Scientist: The target is a cupin domain protein from the Terrabacteria group, and the binder is a nanobody. Where are they modelled to meet?

The target sequence is: MSTPDLHALDSAVQYLLSQQSFTAALTRLRIELASSTATFVWETVDLASLPINLPDEIKSGWIFHLRRDVPSGAHYHPNSVQHMTLVRGGGLAIIGGESRLTTSFNSPRPLEDRWLVIERGVPHEFIPEGEDMTVVSFHTCGPQELEEIACDTGWMRHYEGPNA

The starting nanobody is: QVQLVESGGGLVQAGGSLRLSCAASGFTVSINNMYWYRQAPGKEREWVAAILSNGGLTRYADSVKGRFTISRDNAKNTVYLQMNSLKPEDTAVYYCNVALWREGEGYVGYWGQGTQVTVSA

The two are predicted to dock like this:
């Protein structure tokens, strides 16, 4: 995905973060995580509600909320490229066997530092530190089609949205 | 059932060494990323080290780089943390950890009971 395409995604996140519907979604996700043993929970973003023209290949948007101070669980997506930015919290990202510190969406760093692009089939895991991590992701497949394969078991699941 | 049992903690003087062990059962260490965390009194739990399933690559928090070494013995299904040049600020309960997929729940973090490390000045 080119730098101009990242500008469009970044603009979409700027808009999303300004909306009360985002605050409401985050509240629901925090409540869900508090009543769960799972390392993360999620909701879909209604792409049609965004006033930004997104790149054609972007087919779904997501808010992921990751529990602090526990690894998220290693997995990969065989059928999608993930474009993600961190809107709350921080920590370590392990992508393809390499680690890096996450860079916040609100950082003054260039777009290519604030956005992570995870290619199809690349294993990844996040280690949130100190507080829950909230991520906005855009995927190149529809919300009903996104496959997640667990690195430890090989089990596949689809995400259901909104998260139950 | 998943179980992680840490051992090897104790009291040691600054500059000393300890080796922690984490015996795992109910899952296979070699195909999972395995982690050490620690929690000092009154502080949040913090990540210390990782050993990755991919080739056994290792990663460390900046505060322990060059002093701590994570390793594993796949035949014993056990992870180790060699801690050298210990400092009083390393005093904490040390936890072994993995996140595993569980049908009906998603990924779940599993923790041992922890082992106390106390480093005296």
């Amino acid at each position: 995905m080119s730098t101009p395409d990242l500008h469009a995604l970044d603009s979409a996140v700027q808009y999303l973060l300004s909306q009360q519907s985002f605050t409401a979604a985050l509240t629901r996700l925090r409540i869900e995580l508090a009543s769960s043993t799972a390392t993360f929970v999620w909701e879909t973003v209604d792409l049609a509600s965004l006033p930004i023209n997104l790149p054609d290949e972007i087919k779904s948007g997501w808010i992921f909320h990751l529990r602090r101070d526990v690894p998220s669980g290693a997995h990969y997506h065989p059928n999608s490229v993930q474009h993600m930015t961190l809107v709350r919290g921080g920590g370590l990202a392990i992508i393809g066997g390499e680690s890096r510190l996450t860079t916040s969406f609100n950082s003054p760093r260039p777009l290519e530092d604030r956005w992570l692009v995870i290619e199809r089939g690349v294993p990844h895991e996040f280690i949130p530190e100190g507080e829950d991590m909230t991520v906005v992701s855009f995927h190149t497949c529809g919300p009903q089609e996104l496959e997640e394969i667990a690195c430890d078991t090989g089990w596949m699941r689809h995400y259901e949205g909104p998260n139950a | 059932q998943v179980q992680l049992v840490e051992s090897g903690g104790g009291l040691v003087q600054a500059g000393g060494s300890l080796r922690l062990s984490c015996a795992a059962s109910g899952f296979t260490v070699s195909i999972n990323n395995m982690y050490w965390y620690r929690q000092a009194p009154g502080k949040e739990r913090e990540w210390v080290a990782a050993i990755l399933s991919n080739g056994g690559l290792t990663r460390y928090a900046d505060s322990v780089k060059g002093r701590f070494t994570i390793s594993r013995d796949n035949a014993k299904n056990t992870v180790y943390l060699q801690m050298n040049s210990l400092k009083p600020e390393d005093t904490a309960v040390y936890y072994c950890n993995v996140a595993l997929w569980r049908e009906g729940e998603g990924y779940v973090g599993y923790w041992g009971q922890g082992t106390q490390v106390t480093v005296s000045a």

Colleague: The site spans strands and loops, mixing nonpolar target residues such as Pro71, Ile94 and Ile127 with acidic ones such as Glu125, Glu148 and Asp152. Numbering is sequential along each chain, with no antibody scheme. All structures and binding effects here are computed, not measured. Each design is compared with the parent sequence, the best one so far.

Scientist: What does Asn97Trp do in the binder's CDR3, where the asparagine rests against target Pro71?

Colleague: It is predicted to be severely damaging, and no reliable complex emerges. There is probably too little room beside the proline for an indole ring.

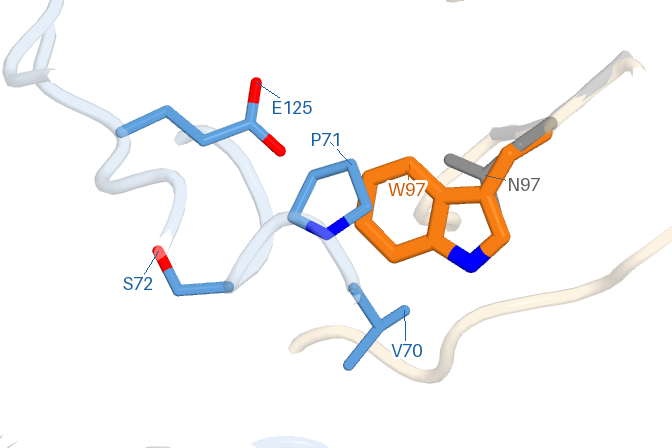
Asn97Trp overlaid on the parent pose near target Pro71 and Glu125, with the old side chain gray, the new one orange and target residues blue. The close-ups each come from a single predicted structure, whose polar contacts are dashed; the description keeps to bonds found in a majority of the models.

Scientist: What about Leu52Trp with Gly109Asp? Leu52 in CDR2 contacts target Ile94 and Gly97, while Gly109 in CDR3 grazes target Thr39 and Val70.

Colleague: Together they are predicted to be very damaging, leaving the binder's placement uncertain. Extra bulk at 52 or a negative charge at 109 could be responsible, but the pair doesn't separate them.

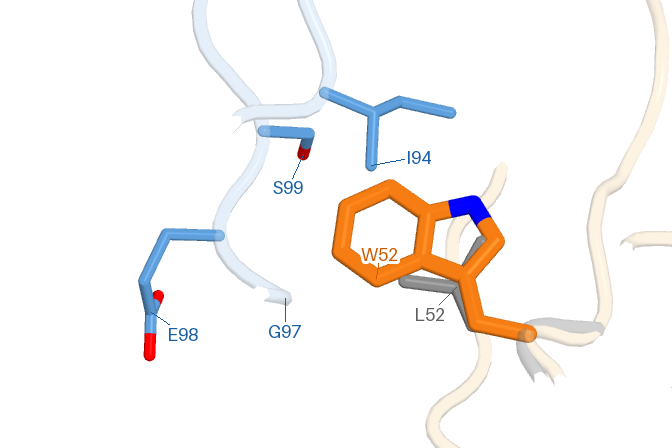
Leu52Trp overlaid on the parent pose, with target Ile94, Gly97 and Ser99.

Scientist: Tyr35 in CDR1 lies against target Pro71, Ile94, Glu125 and Ile127, and hydrogen-bonds to that glutamate. How does Tyr35Gly fare?

Colleague: The prediction is strongly damaging, with no dependable binding mode. Glycine offers neither a ring to cover the nonpolar patch nor a hydroxyl for the carboxylate, which likely explains the loss.

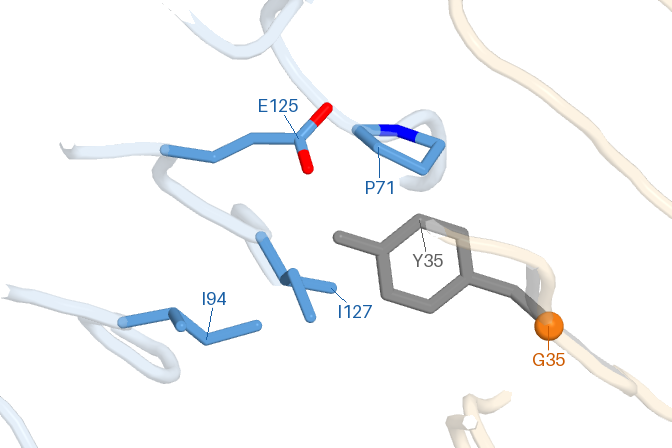
Tyr35Gly overlaid on the parent pose, with target Pro71, Ile94, Glu125 and Ile127.

Scientist: And Ile31Glu, where the CDR1 isoleucine leans on target Asp152?

Colleague: That is predicted to be highly damaging. The new contacts are uncertain, though repulsion between the glutamate and Asp152 is a plausible contributor.

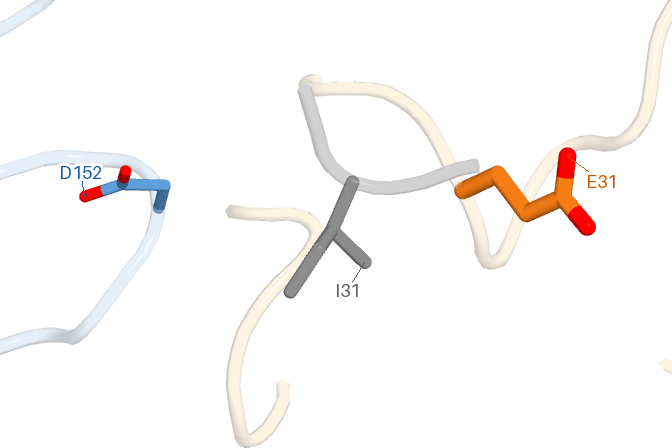
Ile31Glu shown with target Asp152.

Scientist: Suppose Ile31Phe, beside target Asp152, comes with Gly109His, at the light contact with target Thr39 and Val70.

Colleague: The combination is predicted to be very damaging and gives no trustworthy arrangement. Both mutations add rings, so crowding at either site is possible, but neither can be singled out.

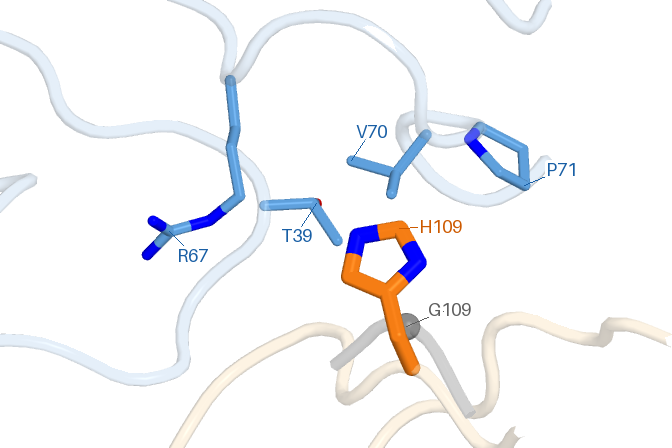
Gly109His shown with target Thr39, Arg67, Val70 and Pro71.

Scientist: What about Ile31Val with Tyr107Asp? Ile31 meets target Asp152. Tyr107 in CDR3 nestles among target Thr39, Phe40, Ser72, Gly73, His75, Glu148 and Ala150, and its backbone hydrogen-bonds to Thr39.

Colleague: This design is predicted to be severely damaging, with the complex unresolved. Valine only trims a carbon, so replacing the well-surrounded ring seems the likelier cause, although this pair alone cannot show that.

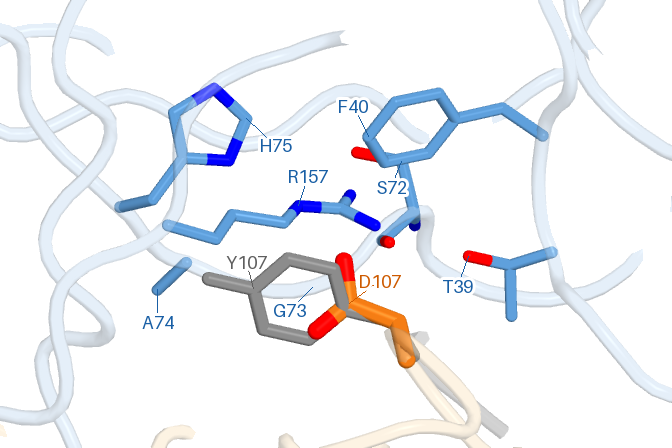
Tyr107Asp overlaid on the parent pose, with target Thr39, Phe40, His75 and Arg157.

Scientist: Asn32 in CDR1 just brushes target Asp152. What happens with Asn32Trp?

Colleague: A strongly damaging effect is predicted, and the binder cannot be placed with confidence. So faint a contact doesn't explain that; perhaps the asparagine helps shape its own loop.

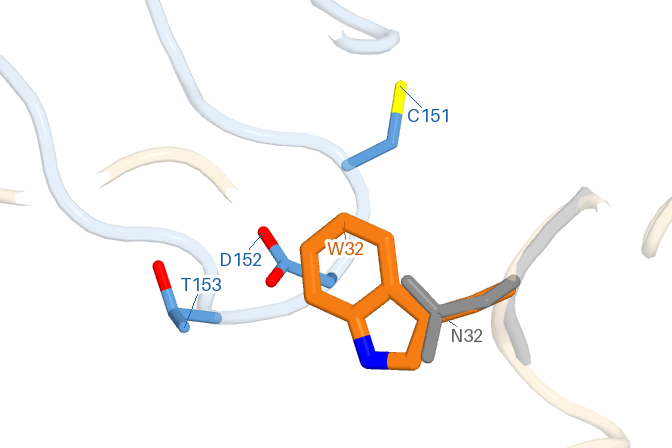
Asn32Trp overlaid on the parent pose, with target Cys151, Asp152 and Thr153.

Scientist: How does Tyr107Leu do, in the pocket where the tyrosine meets target Phe40, Gly73 and His75?

Colleague: It is predicted to be very damaging, with no reliable contacts to read. Leucine is nonpolar but branched, suggesting that hydrophobicity alone cannot replace a flat ring here.

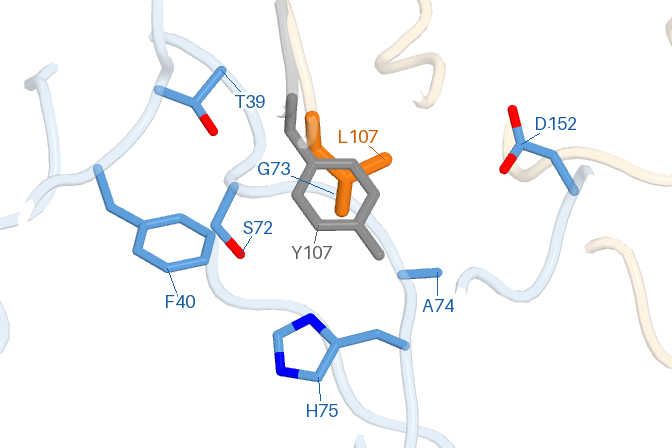
Tyr107Leu overlaid on the parent pose, with target Thr39, Phe40, Gly73 and His75.

Scientist: And Asn54Asp? This CDR2 asparagine skims target Gly96 and Gly97.

Colleague: The mutation is predicted to be highly damaging, and the binding geometry becomes uncertain. Size hardly changes, so the likely problem is trading a hydrogen-bond donor for a negative charge near the target's backbone.

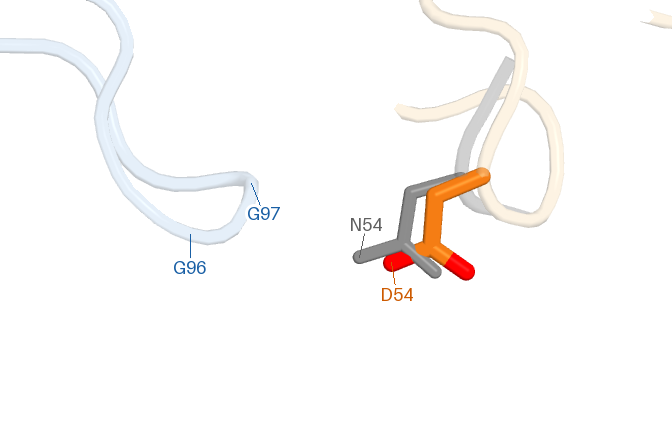
Asn54Asp overlaid on the parent pose, with target Gly96 and Gly97.

Scientist: What does Tyr107Asp do alone, given the tyrosine's contacts with target Phe40, His75 and Glu148?

Colleague: By itself it is predicted to be severely damaging, again without a credible complex, so the earlier loss needs no contribution from Ile31Val. Aspartate probably underfills the pocket and brings an unwelcome charge toward Glu148.

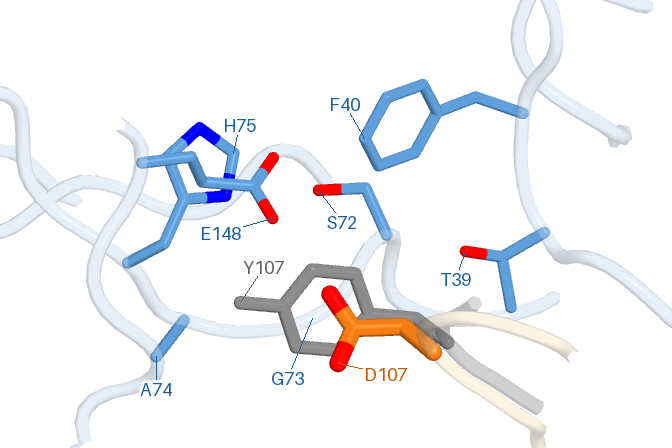
Tyr107Asp overlaid on the parent pose, with target Thr39, Phe40, His75 and Glu148.

Scientist: And Tyr107Phe, among those same target neighbors?

Colleague: That is predicted to be strongly advantageous, and it becomes the parent sequence. Phe107 keeps the backbone hydrogen bonding to target Thr39 and most of the packing, gaining Ala74 and losing Glu148. Since only the hydroxyl is removed, the pocket seems to prefer an aromatic ring without a polar tip, which can be costly to bury.

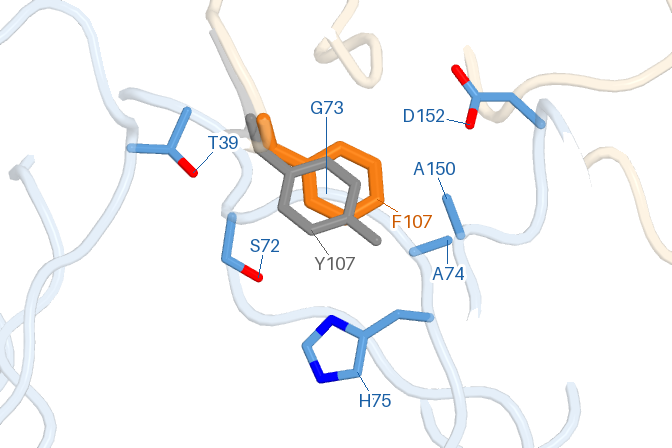
Tyr107Phe shown with target Thr39, Gly73, Ala74, His75 and Ala150.

Scientist: Asn33 in CDR1 hydrogen-bonds to target Glu125. What follows from Asn33Met?

Colleague: The effect is predicted to be very damaging, with no well-defined complex. Methionine's side chain cannot donate that hydrogen bond, and it may leave the carboxylate against a nonpolar group.

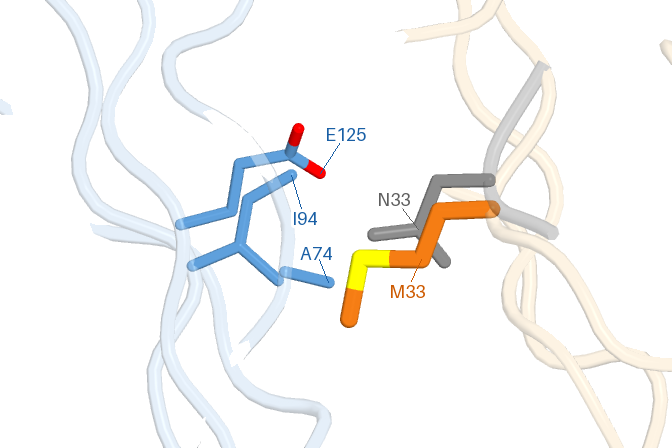
Asn33Met shown with target Ala74, Ile94 and Glu125.

Scientist: What about Gly109Ala, where the glycine only grazes target Thr39 and Val70?

Colleague: It is predicted to be advantageous and joins Phe107 in the parent sequence. Ala109 now sits against target Val70, so its methyl probably fills a small gap. Aspartate and histidine may be too large or polar for that gap, though each appears only alongside another mutation.

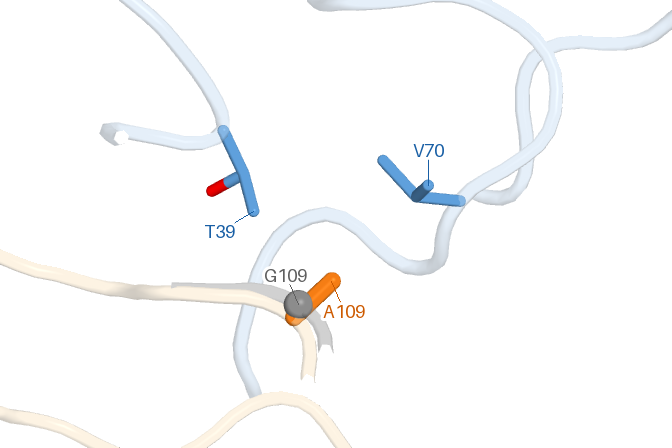
Gly109Ala shown with target Thr39 and Val70.

Scientist: In this parent sequence, Phe107 contacts target Thr39, Phe40, Gly73, Ala74, His75 and Ala150. How does Phe107Ala compare?

Colleague: It is predicted to be highly damaging. Ala107 still hydrogen-bonds through its backbone to Thr39 and touches it, but the other pocket contacts vanish. Binder Trp101 also exchanges contact with target Trp155 for Glu148. As with leucine and aspartate, the missing ring is the likely cause, and backbone pairing appears unable to compensate.

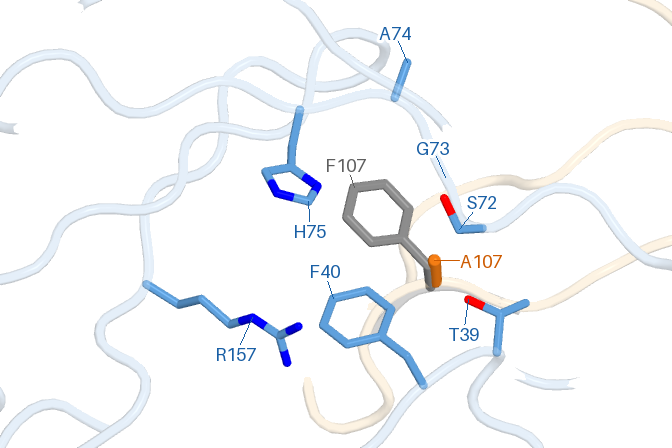
Phe107Ala shown with target Thr39, Phe40, Gly73, Ala74 and His75.

Scientist: Consider Trp101Phe with Glu105Pro, both in CDR3. Trp101 lies against target Ala150, Trp155 and Arg157, with a backbone hydrogen bond to Asp152. Glu105 lightly touches target Thr37 and Ala38.

Colleague: The pair is predicted to be advantageous, and both enter the parent sequence. Phe101 retains the tryptophan's contacts, while Pro105 brushes target Thr37, Ala38 and now Arg157. Elsewhere, binder Asn54 settles against target Gly97, and binder Arg59 loses its hydrogen bond to that glycine's backbone. The smaller ring may fit more easily, or proline may stiffen the loop while removing a charge, but neither mutation can take the credit alone.

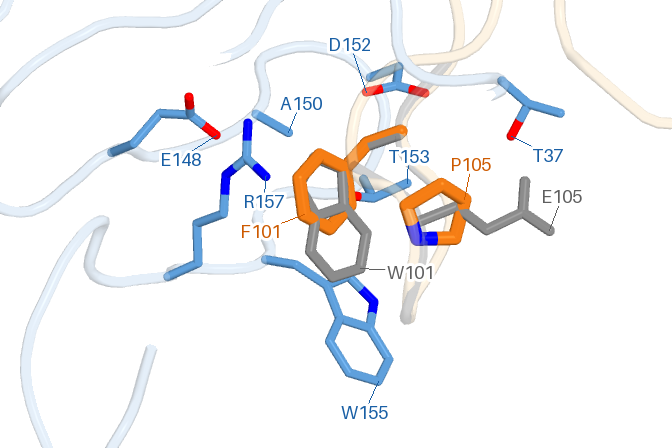
Trp101Phe and Glu105Pro shown with target Thr37, Ala150, Asp152, Trp155 and Arg157.

Scientist: What does Asn32Arg do, at the asparagine's faint contact with target Asp152?

Colleague: It is predicted to be strongly damaging. Arg32 makes no persistent contact with the target, so no lasting salt bridge forms with Asp152. The contacts don't account for the loss, but both arginine and tryptophan could disturb a loop shape that asparagine supports.

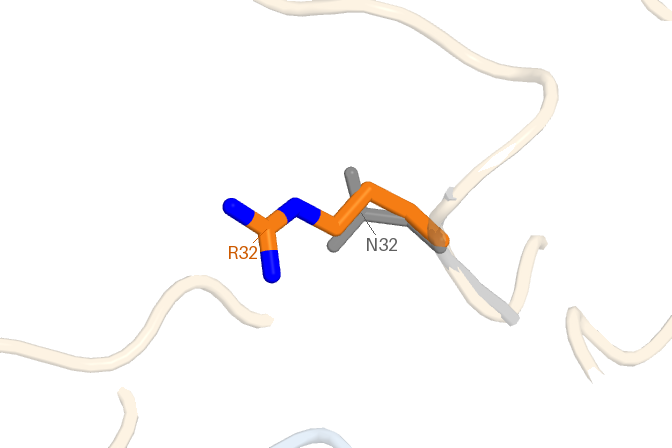
Asn32Arg with the parent binder overlaid on the new pose and no target residue near enough to be drawn.

Scientist: Which design is best overall?

Colleague: The one carrying Trp101Phe, Glu105Pro, Tyr107Phe and Gly109Ala. Together these are predicted to be strongly advantageous over the start, with a confidently modelled interface.

Its sequence is: QVQLVESGGGLVQAGGSLRLSCAASGFTVSINNMYWYRQAPGKEREWVAAILSNGGLTRYADSVKGRFTISRDNAKNTVYLQMNSLKPEDTAVYYCNVALFREGPGFVAYWGQGTQVTVSA

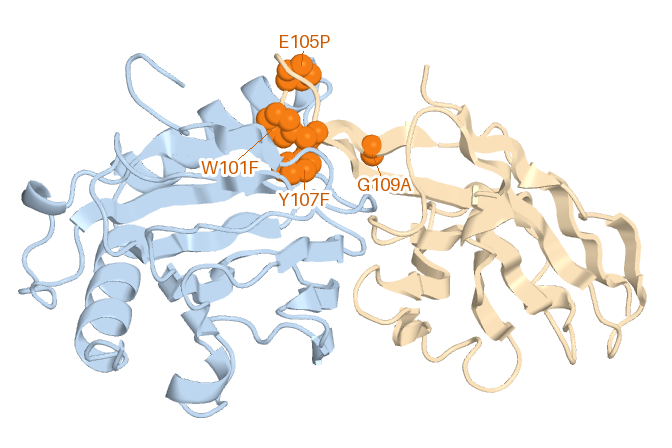
The whole final complex, with the target pale blue, the binder pale orange and side chains that differ from the start as orange spheres.

Scientist: So what does this target want from a binder?

Colleague: The predictions favor a nonpolar aromatic ring at binder position 107, filling the pocket by target Phe40, Ala74 and His75 while the backbone pairs with Thr39. They also favor a small alanine at 109 against target Val70 and, as a pair, Phe101 beside target Trp155 with Pro105 in the loop.

In CDR1, they favor keeping Asn33 and Tyr35 as hydrogen-bond partners for target Glu125, with the tyrosine covering the neighboring nonpolar patch. The binder's framework contributes too, with Tyr37 on target Pro71, Trp47 on target Leu92 and Ile127, and Trp111 on target Val70, though no mutation tests these.

They argue against losing the ring at 35 or 107, placing tryptophan at 97 or large side chains at 32, and adding acidic residues at 31 or 54. Even positions that hardly reach the target, such as 32 and 54, can matter greatly to predicted binding.